Scientist: The target is an immunoglobulin-like domain-containing protein from Phocaeicola: MRVVPCVLGTSSDFICVDIFNNSDFRISCGTYYDFQRFQFNKWVDIDFGDMAWEAGIYYINRKRNRVLKCYLNKEKYKYTPGKYRVIKYVTIEKEIYEKRKVVADFILK

The starting nanobody, numbered sequentially, is: DVQLQESGGGLVQAGGSLRLSCAASGSISSFYSVGWWRQAPGKEREFVARIKWSGSIKLADSVKGRFTISIDSAENTLALQMNRLKPEDTAVYYCFAVEYSNYWGQGTQVTVSS

In silico complex, binder last:
């Protein structure tokens, strides 16, 4: 997974992540994501507080990619310049479904 | 569709303890976040505690040092141990989980008498 420029322009309110499915299986994820900030030589969770997540499921067919938006929620957290990362949680739809996290770093200036 | 069922609510005197449990129709440890919220009469629903899939735990400031949140993987339940209860802890307590959607239990009443 990597952070990419958004197709319809860049917004200060969200980042775009490109998730590429290199597997032979369909993968899926929900709307949920975590942000972390690199502070004091470790990754620290960004707490959005009382956040409701929209219901939804995104499918990515084998060998395909999908660009998803991850909102910064600036009304819930004050961002400062620094190194950040986004975490998405995906399910690999094999015979036994396997959950994995995918991570991408980005810099806010 | 995920179903959440709370248990363990009731009436208790101030200073007492209660343990709430939440059973899920799916694996409780597979949710991205699981936790507890509460709502007192005439007030907005407020956060109590949660555990993320990473193992990260957060408690509200008003309950730190008194409440403990845990997952029992063997019983497939989320628990809230509530110690040194105060009248202001009186509320309906809701189990909450996040995966592809937000899931809420029906709630369990906790009443703390002085």
């Amino acid at each position: 997974m990597r952070v990419v420029p958004c197709v319809l322009g860049t917004s200060s309110d969200f980042i775009c992540v490109d998730i590429f499915n290199n597997s032979d299986f369909r993968i899926s994820c929900g709307t949920y994501y975590d942000f972390q900030r690199f502070q004091f030589n470790k990754w620290v969770d960004i707490d959005f507080g009382d956040m409701a997540w929209e219901a939804g499921i995104y499918y990515i067919n084998r060998k395909r990619n999908r660009v998803l938006k991850c909102y910064l929620n600036k009304e819930k957290y004050k961002y400062t310049p620094g190194k950040y990362r986004v975490i998405k949680y995906v399910t690999i739809e094999k015979e036994i479904y396997e959950k994995r996290k995918v991570v991408a770093d980005f810099i806010l200036k | 569709d995920v179903q959440l069922q709370e248990s363990g609510g009731g009436l208790v005197q101030a200073g007492g303890s209660l343990r709430l449990s939440c059973a899920a129709s799916g694996s409780i440890s597979s949710f991205y976040s699981v936790g507890w919220w509460r709502q007192a009469p005439g007030k907005e629903r407020e956060f109590v505690a949660r555990i993320k899939w990473s193992g990260s735990i957060k408690l509200a400031d008003s309950v730190k040092g008194r409440f403990t949140i845990s997952i029992d993987s063997a019983e497939n339940t989320l628990a809230l141990q509530m110690n040194r209860l105060k009248p202001e802890d009186t509320a309906v307590y809701y189990c909450f989980a996040v995966e592809y959607s937000n899931y809420w239990g029906q709630g369990t009443q906790v009443t703390v008498s002085s």

Colleague: Every structure and outcome here is a prediction, with no binding measurements behind it.

Scientist: The first round makes S30N in the binder's CDR1 and W53Y in CDR2. What happens?

Colleague: The start has no reliable pose, so neither old residue has known contacts. The variant ranks higher and becomes the parent sequence. N30's backbone hydrogen-bonds to target K99, and Y53 packs against target Y89 and K99. Either substitution could be responsible.

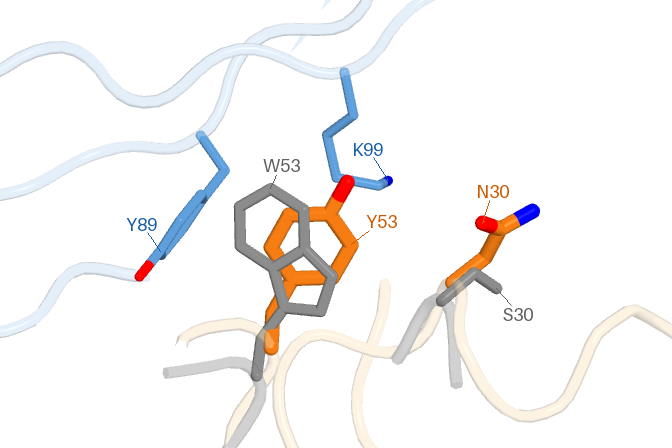
W53Y and S30N near target Y89 and K99, with old side chains gray, new ones orange and target residues blue. Dashes in these pictures mark polar contacts in a single prediction; the text follows the consensus of the predictions, so the two can differ.

Scientist: What about Y100D, in CDR3?

Colleague: Y100 hydrogen-bonds to target S28, rests on C29, G30 and I57, and pairs backbones with G56. The variant is inferior by the score, with no dependable pose. A short, charged aspartate probably cannot replace the ring's packing.

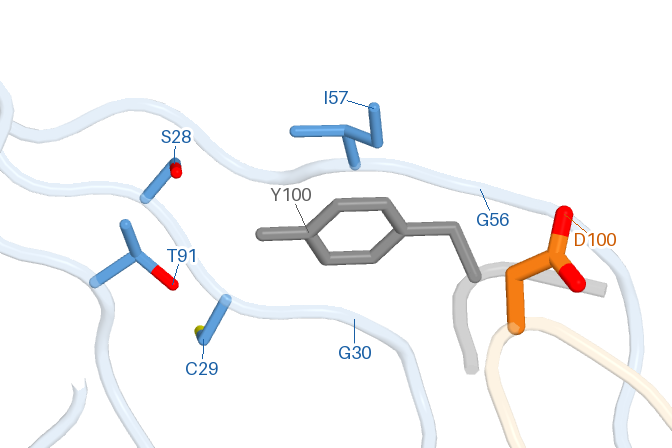
Y100D with target S28, C29, G30, G56, I57 and T91.

Scientist: And Y53F with Y100F?

Colleague: Y53 lies against target Y89 and K99, and Y100 has the contacts just described. The pair underperforms in silico, and its placement is uncertain. Both rings lose a hydroxyl, so this round cannot say which loss matters.

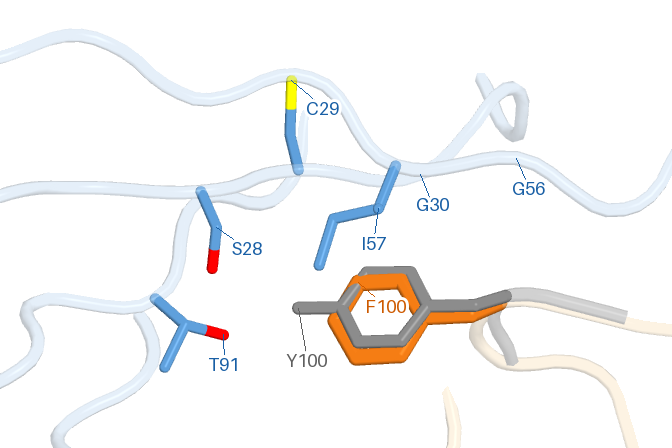
Y100F with target S28, C29, G30, G56, I57 and T91.

Scientist: Binder Y32, in CDR1, packs on the target's Y32, Y89 and K99. How does Y32K fare?

Colleague: It ranks far lower, and no convincing pose remains. Lysine presumably lacks the flat face these tyrosines suit, and brings positive charge near target K99.

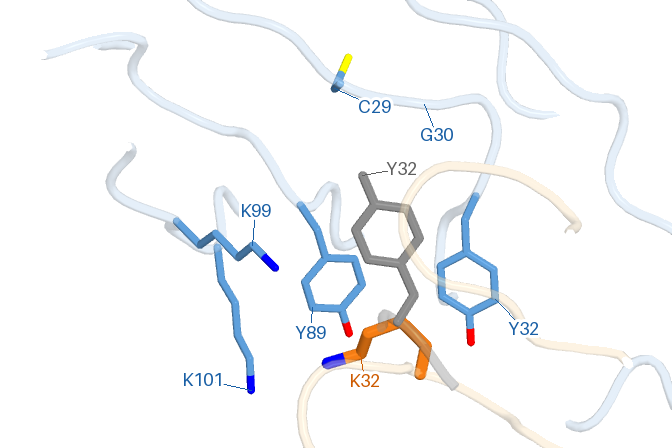
Y32K with target C29, G30, Y32, Y89, K99 and K101.

Scientist: And Y32H, replacing that same tyrosine?

Colleague: That is superior by the score and becomes the parent sequence. H32 keeps the packing on target Y32 and Y89 but not K99. Retaining a ring likely helps, though the contacts don't explain the gain.

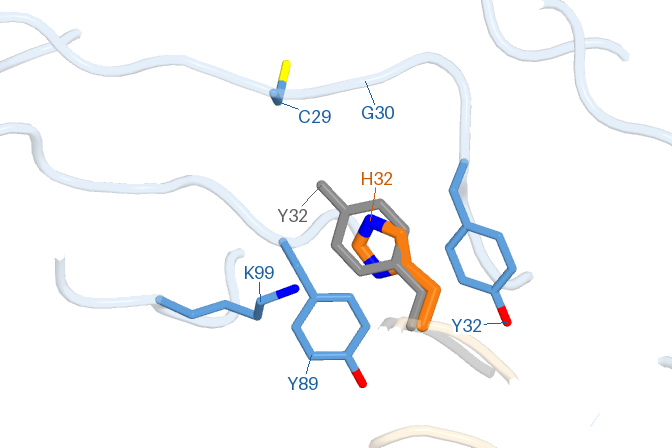
Y32H with target C29, G30, Y32, Y89 and K99.

Scientist: Next, Y100D with S101R in CDR3?

Colleague: Y100 now also hydrogen-bonds to target T91, while S101 sits on target A55. This variant ranks lower. D100 only grazes target E54, A55 and G56, R101 stays on A55, and binder N102 gains a hydrogen bond to target M51's backbone. The missing ring is a plausible cause, given Y100D alone.

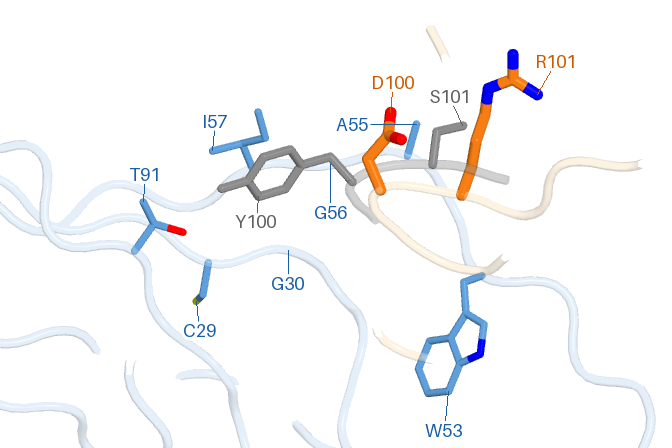
Y100D and S101R with target C29, G30, W53, A55, G56, I57 and T91.

Scientist: What do H32R, Y53D and Y100S do together?

Colleague: They replace the rings lying on target Y32 and Y89, on Y89 and K99, and on C29, G30 and I57. The result is far inferior by the score, without a trustworthy pose. Losing so much aromatic surface may explain it, but no single substitution can be blamed.

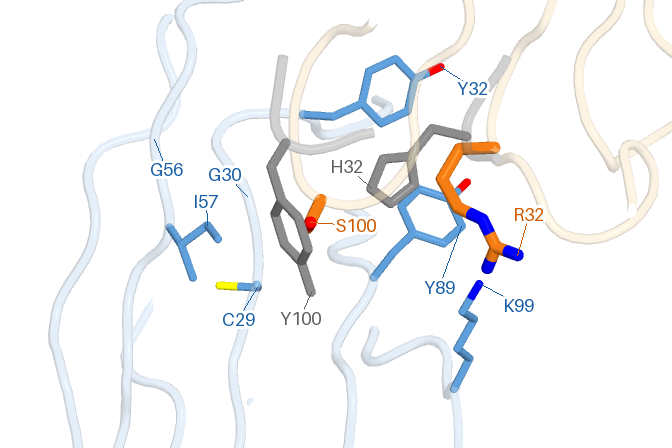
Y100S and H32R with target C29, G30, Y32, G56, I57, Y89 and K99.

Scientist: How about S29D in CDR1, with S101R?

Colleague: S29 has no lasting target contact, and S101 touches target A55. In silico, the pair underperforms. D29 finds no steady partner and R101 still touches A55, so the contacts offer no explanation.

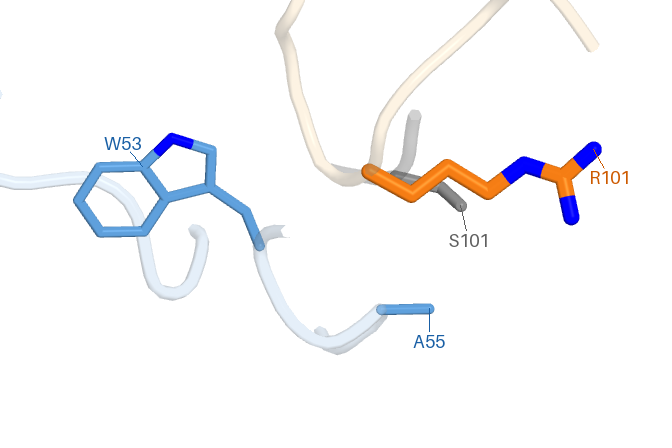
S101R with target W53 and A55.

Scientist: Then N30S, with V98I in CDR3?

Colleague: N30's backbone bonds to target K99, and V98 packs against target W53. The variant ranks lower. S30 keeps the bond, which needs no particular side chain, and I98 reaches target Y32 as well as W53. The added contact leaves the drop unexplained.

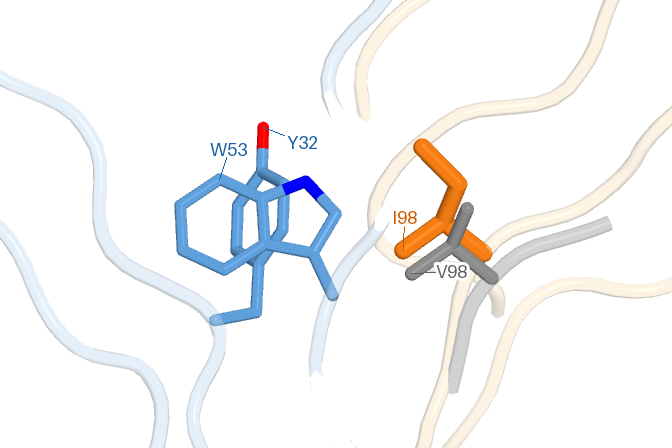
V98I with target Y32 and W53.

Scientist: Suppose V98I comes with Y53V and S54T in CDR2.

Colleague: V98 meets target W53, binder Y53 covers target Y89 and K99, and S54 brushes Y89. This set is inferior by the score. I98 stays on W53, V53 retains only Y89, and T54 packs on and hydrogen-bonds to target D45. Binder R50 and K52 gain salt bridges to target D47 and D45, respectively. However, N30 trades its K99 bond for packing, and S101 leaves A55. Those losses and the missing ring may outweigh the gains.

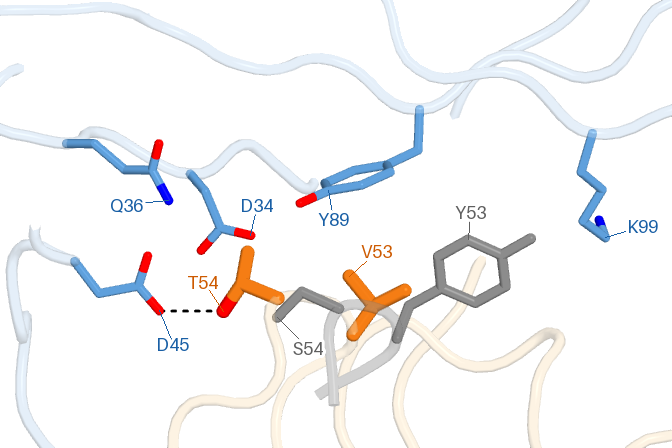
S54T and Y53V with target D34, Q36, D45, Y89 and K99.

Scientist: What about Y100F alone, where the tyrosine hydrogen-bonds to target S28 and T91?

Colleague: It ranks about level, and the parent sequence stays. F100 loses those bonds but keeps the packing on target C29, G30 and I57 and the backbone pairing with G56. The ring seems to matter more than the hydroxyl. That casts suspicion on Y53F in the earlier pair, although the parent sequence differed.

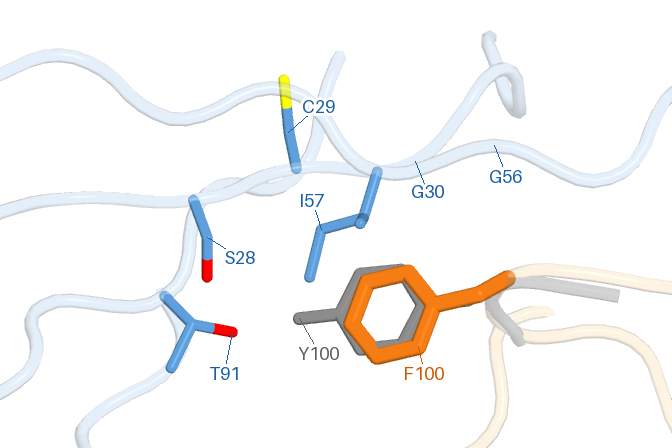
Y100F with target S28, C29, G30, G56, I57 and T91.

Scientist: And V98I with Y100D?

Colleague: V98 rests on target W53, and Y100 on C29, G30 and I57. The combination underperforms in silico. I98 adds target Y32 and binder K52 gains a salt bridge to D45, but D100 scarcely reaches E54, A55 and G56. Again, the lost ring is a likely cost.

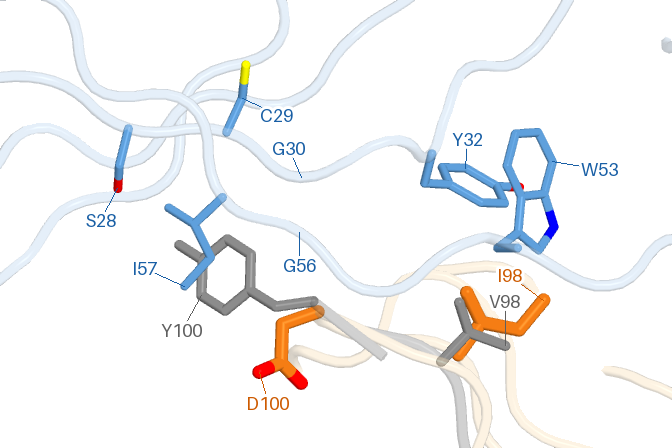
Y100D and V98I with target S28, C29, G30, Y32, W53, G56 and I57.

Scientist: Y53 packs on target Y89 and K99, and S54 skims Y89. What follows from Y53G with S54K?

Colleague: A far lower rank, and no credible pose. Glycine removes the packing side chain and loosens the loop, while lysine adds bulk and charge. Either could hurt.

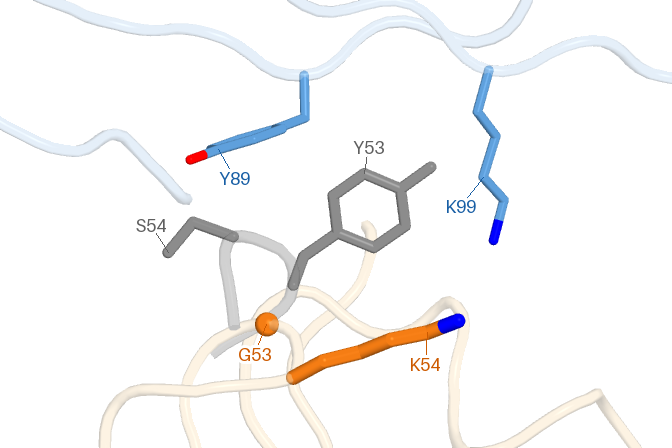
Y53G and S54K with target Y89 and K99.

Scientist: How do N30D, Y53I and Y100S compare?

Colleague: N30 and Y53 both engage target K99, Y53 also meets Y89, and Y100 lies on C29, G30 and I57. The variant underperforms badly in silico and cannot be placed reliably. Removing both tyrosines may be the cause, though N30D could contribute.

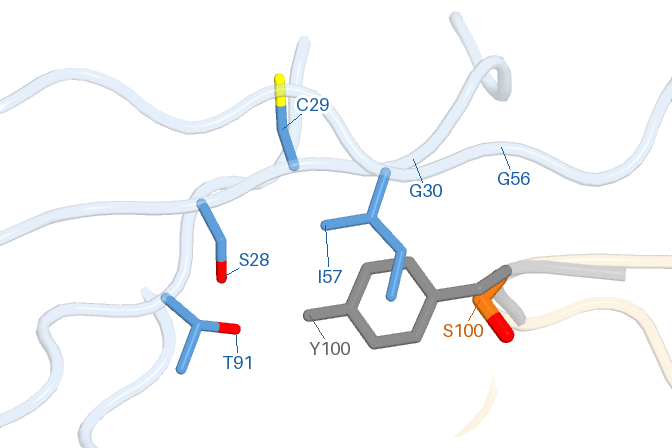
Y100S with target S28, C29, G30, G56, I57 and T91.

Scientist: And Y53S and S54E, with E99L in CDR3?

Colleague: Y53 and S54 lie by target Y89, and Y53 also touches target K99, with which binder E99 forms a salt bridge. This is far inferior by the score, with no settled pose. Losing Y53 fits the earlier pattern, but the effects cannot be separated.

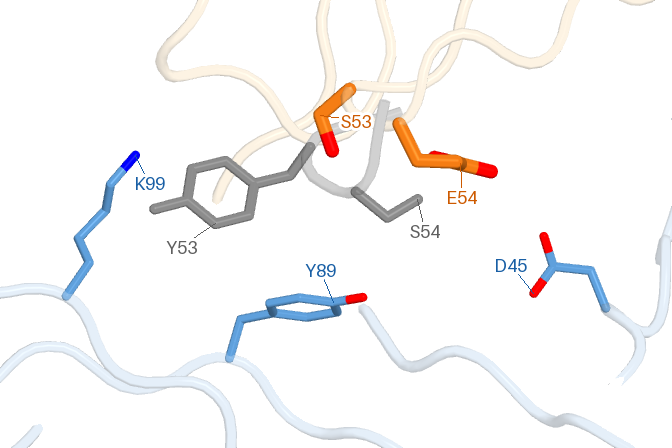
Y53S and S54E with target D45, Y89 and K99.

Scientist: What about S33M in CDR1, with E99P and S101R?

Colleague: S33 has no regular contact, E99 bridges to target K99, and S101 touches A55. The variant outperforms by a wide margin in silico and becomes the parent sequence. M33 lightly touches target Y32 and W53, P99 has no steady partner, and R101 remains on A55.

The pose shifts. Framework W37 gains packing on target G49, R50 forms salt bridges with D45 and D47, and Y100 leaves S28, C29 and G30. Proline may stiffen CDR3 in a shape that suits this arrangement, but no substitution is isolated. Evidently E99's salt bridge is dispensable here.

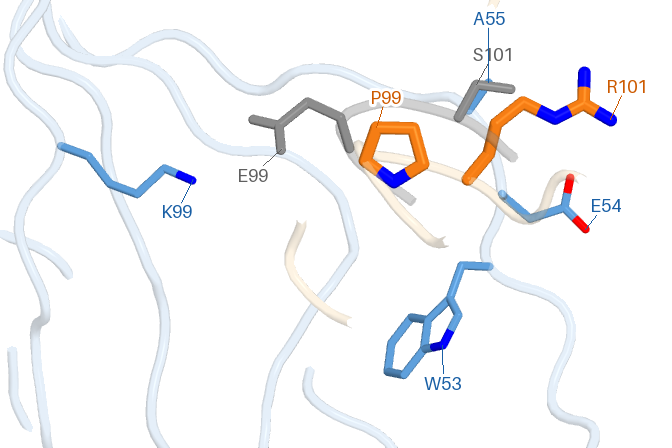
S101R and E99P with target W53, E54, A55 and K99.

Scientist: Now H32Y, with K52R in CDR2?

Colleague: H32 packs on target Y32 and Y89. K52 lies against target D34 and forms salt bridges with D34 and D45. The pair ranks far lower. Binder Y32 keeps histidine's partners, while R52 keeps lysine's and adds packing on D45, a salt bridge to D47 and a hydrogen bond to I46's backbone. These extra contacts don't account for the fall.

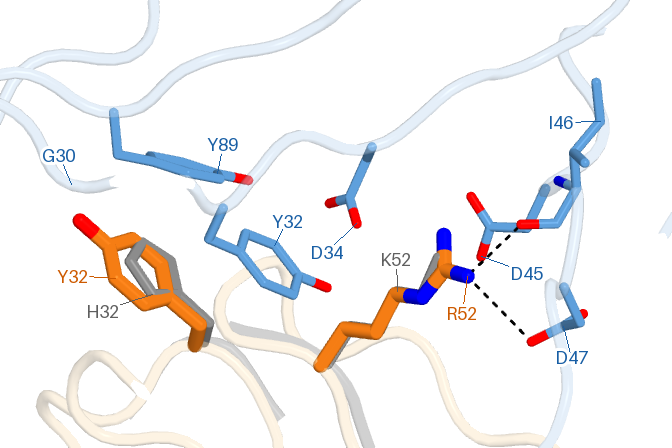
K52R and H32Y with target G30, Y32, D34, D45, I46, D47 and Y89.

Scientist: R50 and K52 form salt bridges with target D34, D45 and D47 between them. What about R50Y with K52T?

Colleague: By the score it is far inferior, and the pose becomes uncertain. Neutral side chains cannot make those salt bridges, so the acidic patch probably needs positive partners.

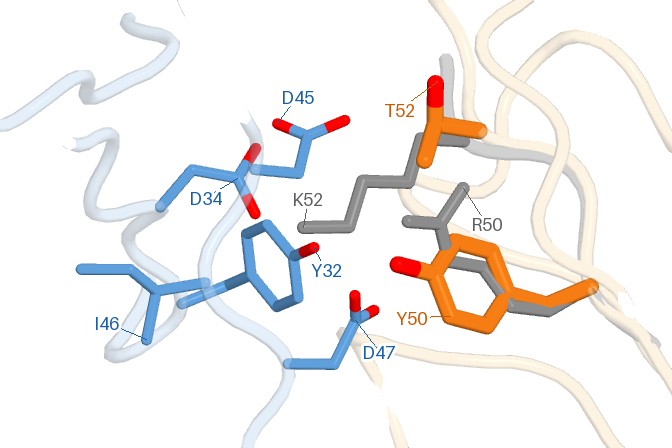
K52T and R50Y laid onto the earlier design's pose, with target Y32, D34, D45, I46 and D47.

Scientist: And H32Y alone, where histidine meets target Y32 and Y89?

Colleague: The rank is essentially unchanged, so H32 stays. Tyrosine adds target K99, while binder V98 loses target Y32. Either ring seems acceptable in this pose. That points to K52R, alone or in combination, as the earlier problem, perhaps because its bulkier tip fits poorly.

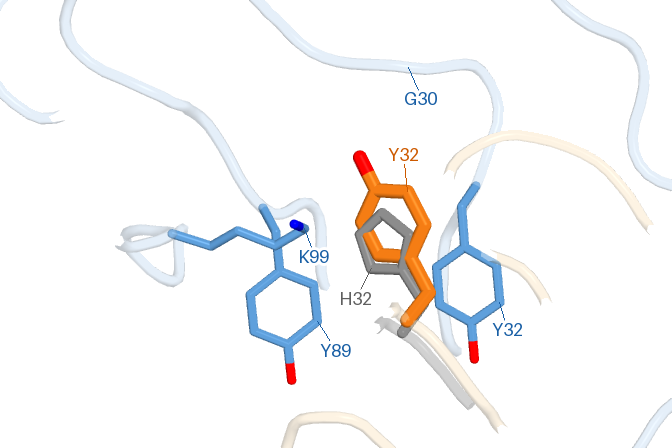
H32Y with target G30, Y32, Y89 and K99.

Scientist: Which design is best overall?

Colleague: The one carrying S30N, Y32H, S33M, W53Y, E99P and S101R. It ranks far higher than the start and has a confidently predicted interface: DVQLQESGGGLVQAGGSLRLSCAASGSISNFHMVGWWRQAPGKEREFVARIKYSGSIKLADSVKGRFTISIDSAENTLALQMNRLKPEDTAVYYCFAVPYRNYWGQGTQVTVSS

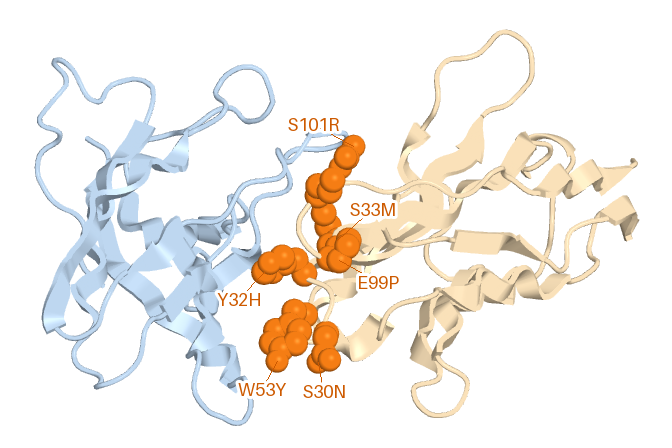
The whole final complex, with the target pale blue, the binder pale orange and side chains that differ from the start as orange spheres.

Scientist: So what does this target want from a binder?

Colleague: The predictions favor positive side chains facing its aspartates: R50, K52 and K58 toward target D34, D45 and D47, and framework R45 toward D50. Binder S56 adds a hydrogen bond to D45, and W37 covers target G49 and D50.

They also favor rings by target Y32, Y89 and K99: histidine or tyrosine at binder position 32 and tyrosine at 53, with N30's backbone bonding to K99. In CDR3, V98 packs on target Y32 and W53, Y100 and R101 rest on A55, and N102 bonds to the backbones of M51 and W53. M33, P99 and R101 are supported only as a set.

The predictions argue against lysine at binder position 32, aspartate at 100 in the earlier pose, and neutralizing 50 and 52 together. From combined substitutions, they more tentatively discourage replacing Y53, enlarging V98 or putting arginine at 52, even where that adds contacts.